# Mutations in a minibinder against a DUF488 domain-containing protein

Target, a DUF488 domain-containing protein: MFLDKKEMRDMLKIKRIYDPVEKDDGIRILVDRLWPRGVRKDKVDVWLKDIAPSDELRTWFNHDPNKWEEFKKKYFEELSKNPKLDILLQLIKKGENVTLLYTSKSPYNNAVALKEFLDKIFKAS

Starting minibinder: NEDEEEEEEEEDEKQIRRFFLIVLFRRLAQEIKVALIENGIGISDDEFFLIARKIQFFVIDKLEAQ

Predicted complex (target, then binder):
């Protein structure tokens, strides 16, 4: 009946958009601001581009590992003020599996940061 | 200004509607899968997933085009 906080975190994963679609992906949400080249629309259930870091933050960061902690701090500030966060939270709270899709090959990417932010929300609630 | 706020709010409503439709179709697809199994129609989970996903995108795209 109730999903506990650990179960909600386990229903949320991240995945590169170029990896195969799997049935346990659940609702597939693209969280990049730009649509990736060569990707068909049927790979993405919801394109939530406005949850992505601002263009200014993305350009400043440019996946630089030395800027990772500062990037996360700035991105979390953007997320805390972003009305699109509610849409994403509603998807997760409905009990569906959710996969956040991203394009970058870098382990220092916006989807990792977004998942960290959401995990903190579920832990603190 | 005001036009940008209206476009942003309209886009929010479309995204919420799309989310609802996706959840609805996933639940209906599960019901159909059970009915197929109960009536002895053999279809693997993977085959059903692919078919259901194609139908989902087709129907939702048609509904959003209205």
């Amino acid at each position: 009946m109730f999903l506990d906080k650990k179960e909600m975190r386990d229903m949320l994963k991240i995945k590169r958009i170029y990896d195969p679609v799997e049935k346990d992906d659940g609702i597939r949400i693209l969280v990049d601001r730009l649509w990736p080249r060569g990707v068909r629309k049927d790979k993405v259930d919801v394109w939530l581009k406005d949850i992505a870091p601002s263009d200014e933050l993305r350009t400043w960061f440019n996946h630089d590992p030395n800027k990772w902690e500062e990037f996360k701090k700035k991105y979390f500030e953007e997320l805390s003020k972003n009305p699109k966060l509610d849409i994403l939270l509603q998807l997760i709270k409905k009990g569906e599996n959710v996969t956040l899709l991203y394009t970058s090959k870098s382990p220092y990417n916006n989807a990792v940061a977004l998942k960290e932010f959401l995990d903190k929300i579920f832990k603190a609630s | 200004n005001e036009d940008e706020e209206e476009e942003e709010e309209e886009e929010d409503e479309k995204q919420i509607r799309r989310f609802f439709l996706i959840v609805l179709f996933r639940r209906l697809a599960q019901e159909i899968k059970v009915a197929l199994i109960e009536n002895g129609i053999g279809i693997s989970d993977d085959e059903f997933f692919l078919i259901a996903r194609k139908i989902q995108f087709f129907v939702i795209d048609k509904l959003e085009a209205q």

All structures and effects on binding were computed rather than measured, and should be read as plausible estimates.

## Helix 1 and its neighbours at the interface

The first candidate changed Q to Y at position 15, in helix 1 of a starting binder that could not be reliably placed on the target. By the model's reckoning, the variant was a stronger binder, and it became the running best. Y15 lay against target V46, L48, K84 and I87 and hydrogen-bonded to the W47 backbone. Tyrosine probably anchored the helix by combining a broad nonpolar face with a polar tip.

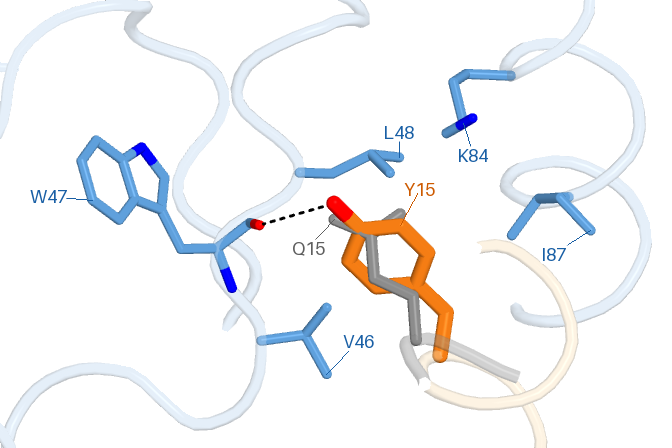
Q to Y at position 15, with the old side chain gray, the new one orange, and target V46, W47, L48, K84 and I87 blue. In every panel, a dashed line is a polar contact in that particular model; the description keeps to bonds found in a majority of the models.

The next candidate combined E to Q at position 11, R to N at 26 and F to Y at 57. E11 had sat near the like-charged target D50, R26 had bonded to the target's G26 backbone and D45 side chain, and F57, in helix 2, had touched target D42. The variant was likely a far poorer binder than the running best. No reliable placement emerged, and no single mutation could be blamed.

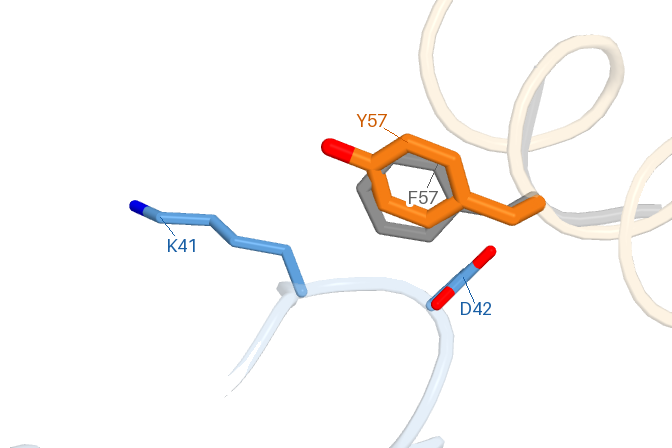
F to Y at position 57, with target K41 and D42.

K to R at position 14 replaced a residue without persistent target contacts. Incorporating it was predicted to leave affinity about the same, and it was not kept. R14 was equally unengaged, and a new salt bridge between binder R27 and target E96 brought no evident benefit.

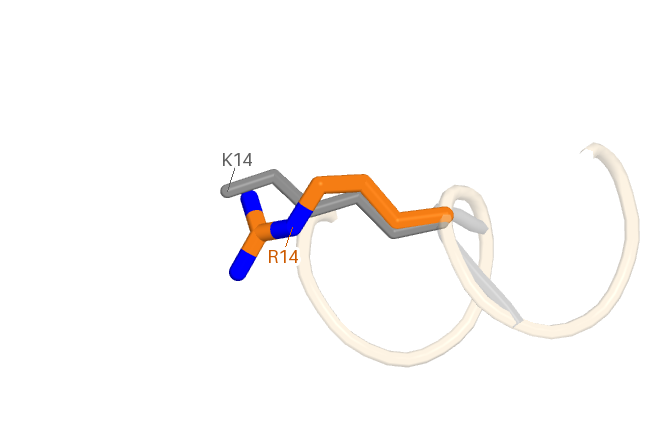
K to R at position 14, with no target residue near enough to show.

E to V at position 11 removed the negative charge near target D50. Following this mutation, the target was expected to be bound less well than by the running best. V11 only grazed target K84. Glutamate's attraction to that lysine may have outweighed its repulsion from D50.

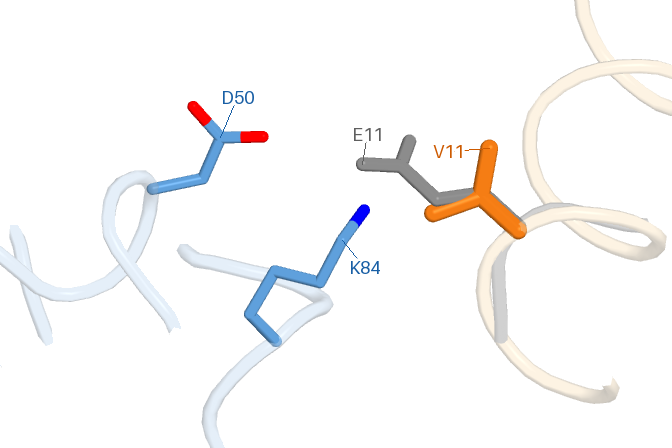
E to V at position 11, with target D50 and K84.

## The target surfaces around D45 and I87

Another candidate joined E to Q at position 11, near target D50, with F to M at 49 and R to F at 53. F49 had rested on target V21, E22 and K23. R53, although near the positive target R28, had touched V21, hydrogen-bonded to the D42 backbone and paired with D45. One would expect this variant to bind far more weakly than the running best. It had no dependable binding mode, possibly reflecting the lost helix 2 contacts.

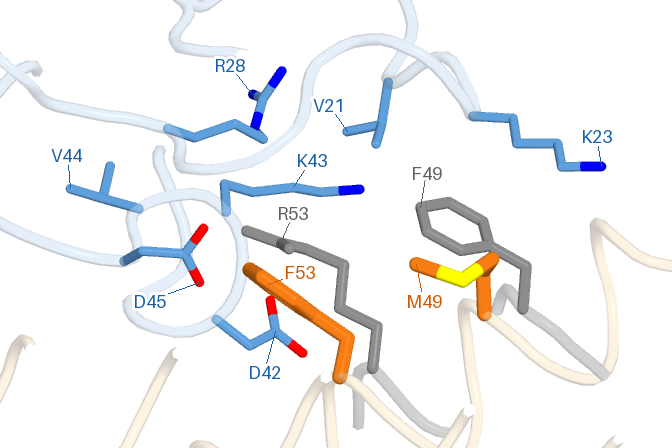
R to F at position 53 and F to M at 49, with target V21, K23, R28, D42 and D45.

D to V at position 12 was paired with I to F at 16. D12 had formed a salt bridge with target K84 and touched I87, while I16 had met target I87 and Q90. The computed binding call was a gain, and both mutations were carried forward. V12 contacted target K84 and I87, and F16 retained its predecessor's partners. Binder R18 and F19 both reached target V46, and F19 also gained I29 while leaving K94 and E96. Better nonpolar packing plausibly repaid the lost salt bridge, though neither mutation was isolated.

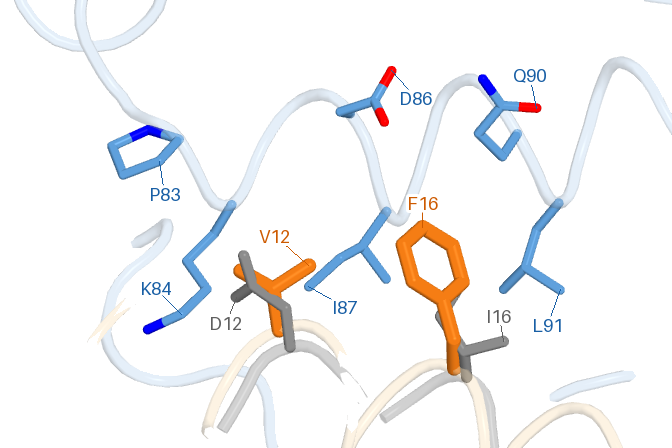
I to F at position 16 and D to V at 12, with target P83, K84, D86, I87, Q90 and L91.

R to H at position 18 accompanied R to S at 53. R18 had touched target V46 and hydrogen-bonded to the D45 backbone, while R53 had linked target D42 and D45. By the model's reckoning, this was a far weaker binder than the running best. Its placement was uncertain, perhaps because the shorter side chains could not reach those partners.

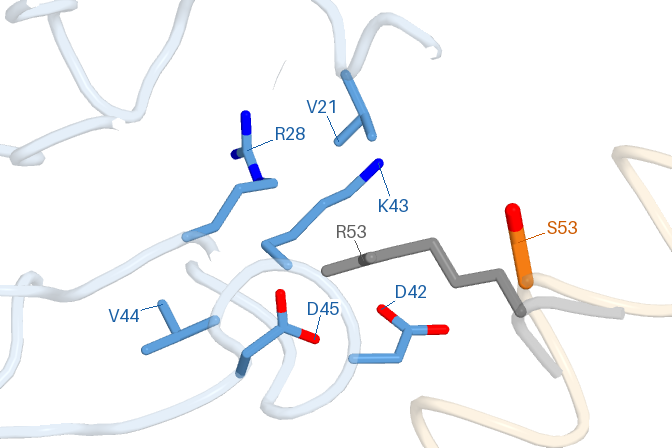
R to S at position 53, overlaid on the earlier design's pose, with target V21, R28, D42 and D45.

F to H at position 49 altered the ring lying across target V21, E22 and K23. The prediction was a likely poorer binder than the running best. H49 kept only K23. Binder R53 lost target V21 and binder F57 lost target V44 and D45, although binder R26 gained target I27. The smaller, more polar ring apparently seated helix 2 less well.

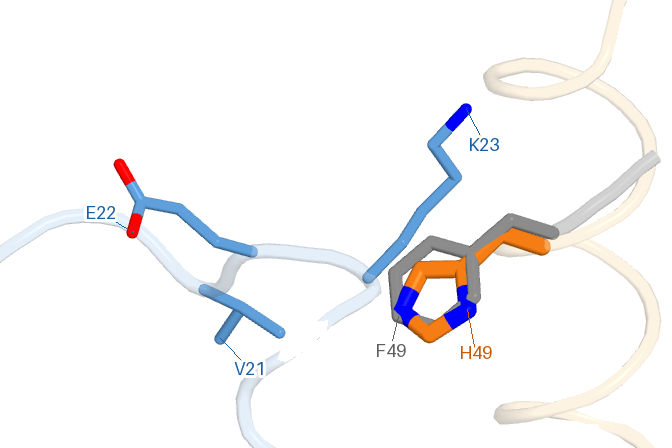
F to H at position 49, with target V21, E22 and K23.

Y to A at position 15 was tried with R to K at both 26 and 53. Y15 had covered the patch around target V46 and L48, and both arginines had paired with target D45. Incorporating these mutations was predicted to reduce affinity sharply. No credible complex formed despite the conserved charges, but the missing ring confounded any judgement of the lysines.

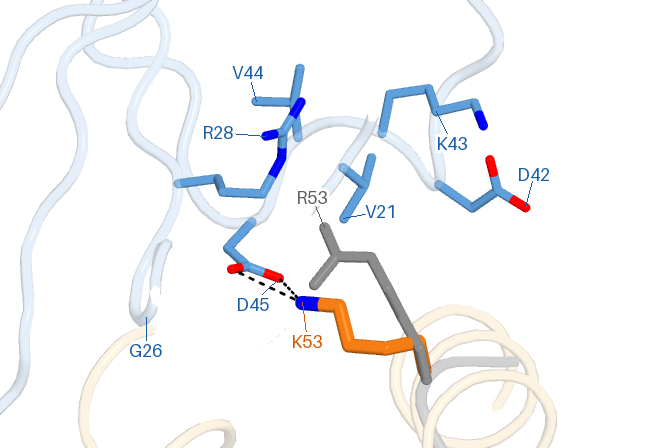
R to K at position 53, with target V21, G26, R28, D42 and D45.

R to T at position 26 and F to K at 49 replaced the binder's contacts with target G26 and D45 and with target V21 to K23, respectively. Following these mutations, the target was expected to be bound much worse than by the running best. The binder found no settled position. Threonine could not supply the salt bridge, and lysine may have been repelled by target K23.

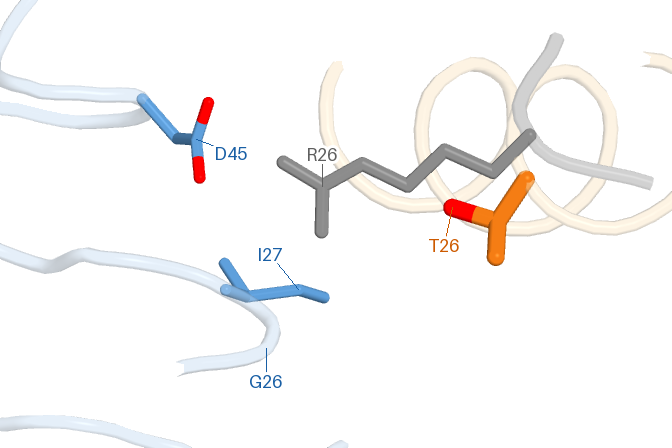
R to T at position 26, overlaid on the earlier design's pose, with target G26, I27 and D45.

V to I at position 12 came with R to L at 26. V12 had touched target K84 and I87, and R26 had held target G26 and D45. One would expect the variant to bind far more weakly than the running best. It could not be placed with confidence. Losing arginine seemed the likelier cause, although the bulkier isoleucine could have contributed.

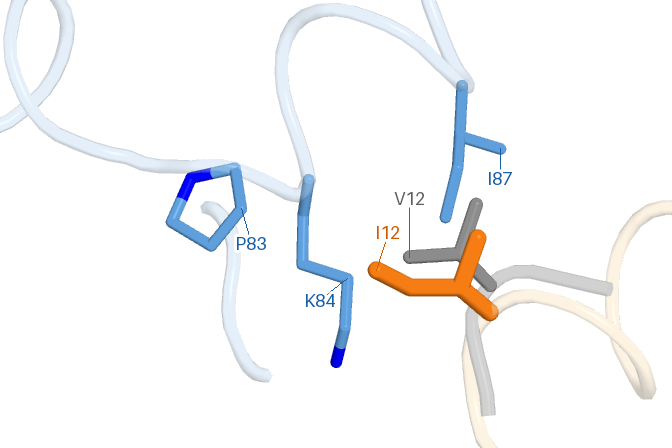
V to I at position 12, with target P83, K84 and I87.

R to K at position 53 was then made alone, at the contact with target V21, D42 and D45. The computed binding call was a loss. K53 kept V21 and the D45 salt bridge and stayed near target R28, but lacked the D42 backbone hydrogen bond. Binder F57 also lost target V44 and D45. Arginine's branched head probably engaged more partners than lysine could.

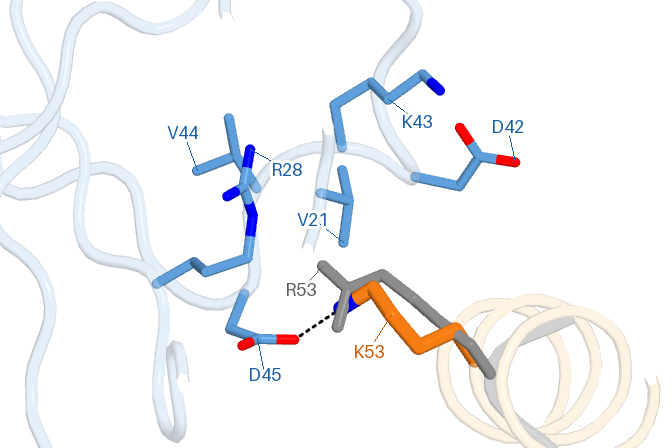
R to K at position 53, with target V21, R28, D42, V44 and D45.

## Contacts near target I27 and D42

F to I at position 19 replaced a ring touching target I27, I29, V46, I87 and L91. By the model's reckoning, the variant was a stronger binder than the running best, and it took over that role. I19 retained only L91, and binder R18 lost target V46. These contacts did not explain the gain.

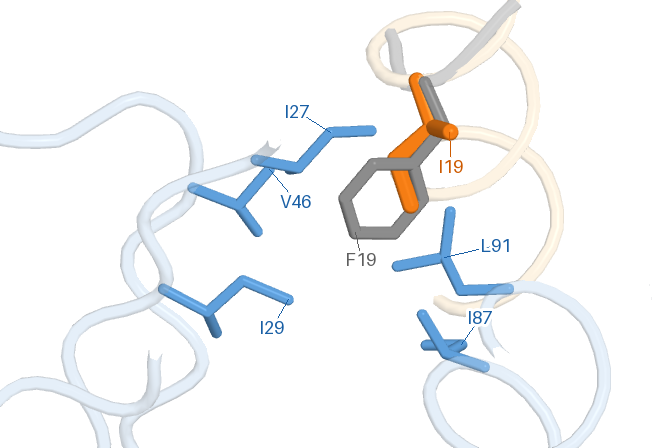
F to I at position 19, with target I27, I29, V46, I87 and L91.

F to L at position 57 changed the residue resting on target D42, V44 and D45. As modelled, it was likely on par with the running best, and it was not kept. L57 lay against target K41 and D42, suggesting that an aromatic ring was dispensable here.

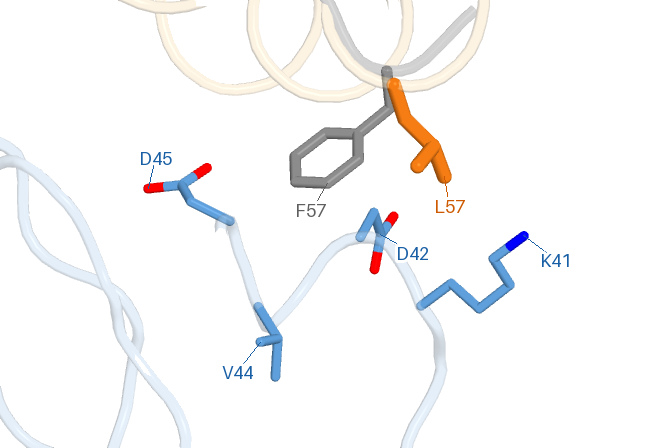
F to L at position 57, with target K41, D42, V44 and D45.

R to M at position 26 exchanged the side chain bonded to target D45 and the G26 backbone. Incorporating it was predicted to reduce affinity. M26 merely brushed target I27, implying that length could not substitute for charge and hydrogen bonding.

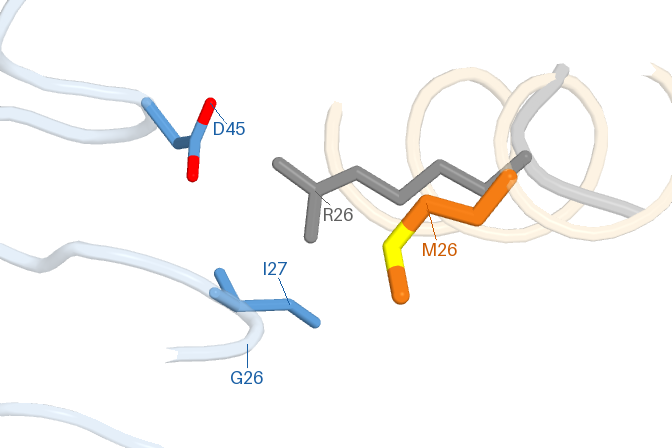
R to M at position 26, with target G26, I27 and D45.

A further candidate combined V to L at position 23, F to L at 57 and F to V at 58. V23 had touched target E96, F57 had met target D42, V44 and D45, and F58 had no lasting target partner. Following these mutations, the target was expected to be bound better than by the running best, and all three were kept. L23 added target I27, L57 met target K41 and D42, and V58 remained unengaged. Binder V12 and F16 gained target P83 and D86, respectively, while binder K54 approached the like-charged target R40 and the binder's own D45 lost a salt bridge to target K23. Since L57 alone had been neutral, the gain presumably involved L23, V58 or the combination.

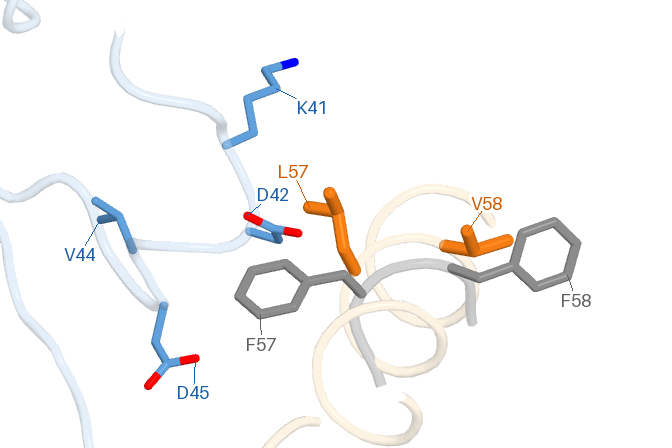
F to L at position 57 and F to V at 58, with target K41, D42, V44 and D45.

## The whole interface

That candidate was the overall best, with a confidently modelled interface and far better predicted binding than the start. It carried the new residues V12, Y15, F16, I19, L23, L57 and V58.

Final design: NEDEEEEEEEEVEKYFRRIFLILLFRRLAQEIKVALIENGIGISDDEFFLIARKIQLVVIDKLEAQ

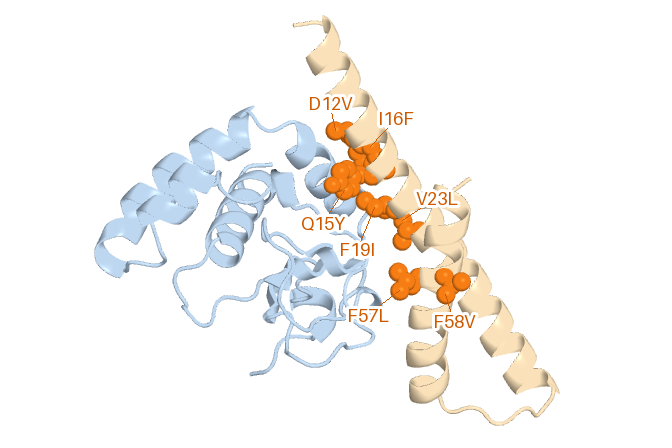
The final complex, with the target pale blue, the binder pale orange and side chains differing from the start as orange spheres.

On binder helix 1, the predictions favored tyrosine at position 15, covering target V46, L48 and I87 while bonding to the W47 backbone. Around it they favored nonpolar residues: V12 and F16, supported only as a pair, isoleucine over phenylalanine at 19, and possibly leucine at 23. On helix 2 they favored phenylalanine at 49 against target V21 to K23, and accepted leucine or phenylalanine at 57.

The favored polar core was arginine at binder positions 26 and 53, each pairing with target D45 and hydrogen-bonding to the target backbone. Binder R18 and Q56 also bonded to that aspartate, though neither was tested alone. The predictions argued against uncharged residues at 26, even a conservative lysine at 53, polar residues at 49, and replacing E11 with valine. Despite lying near target D50, that glutamate formed a salt bridge with target K84 in the final model.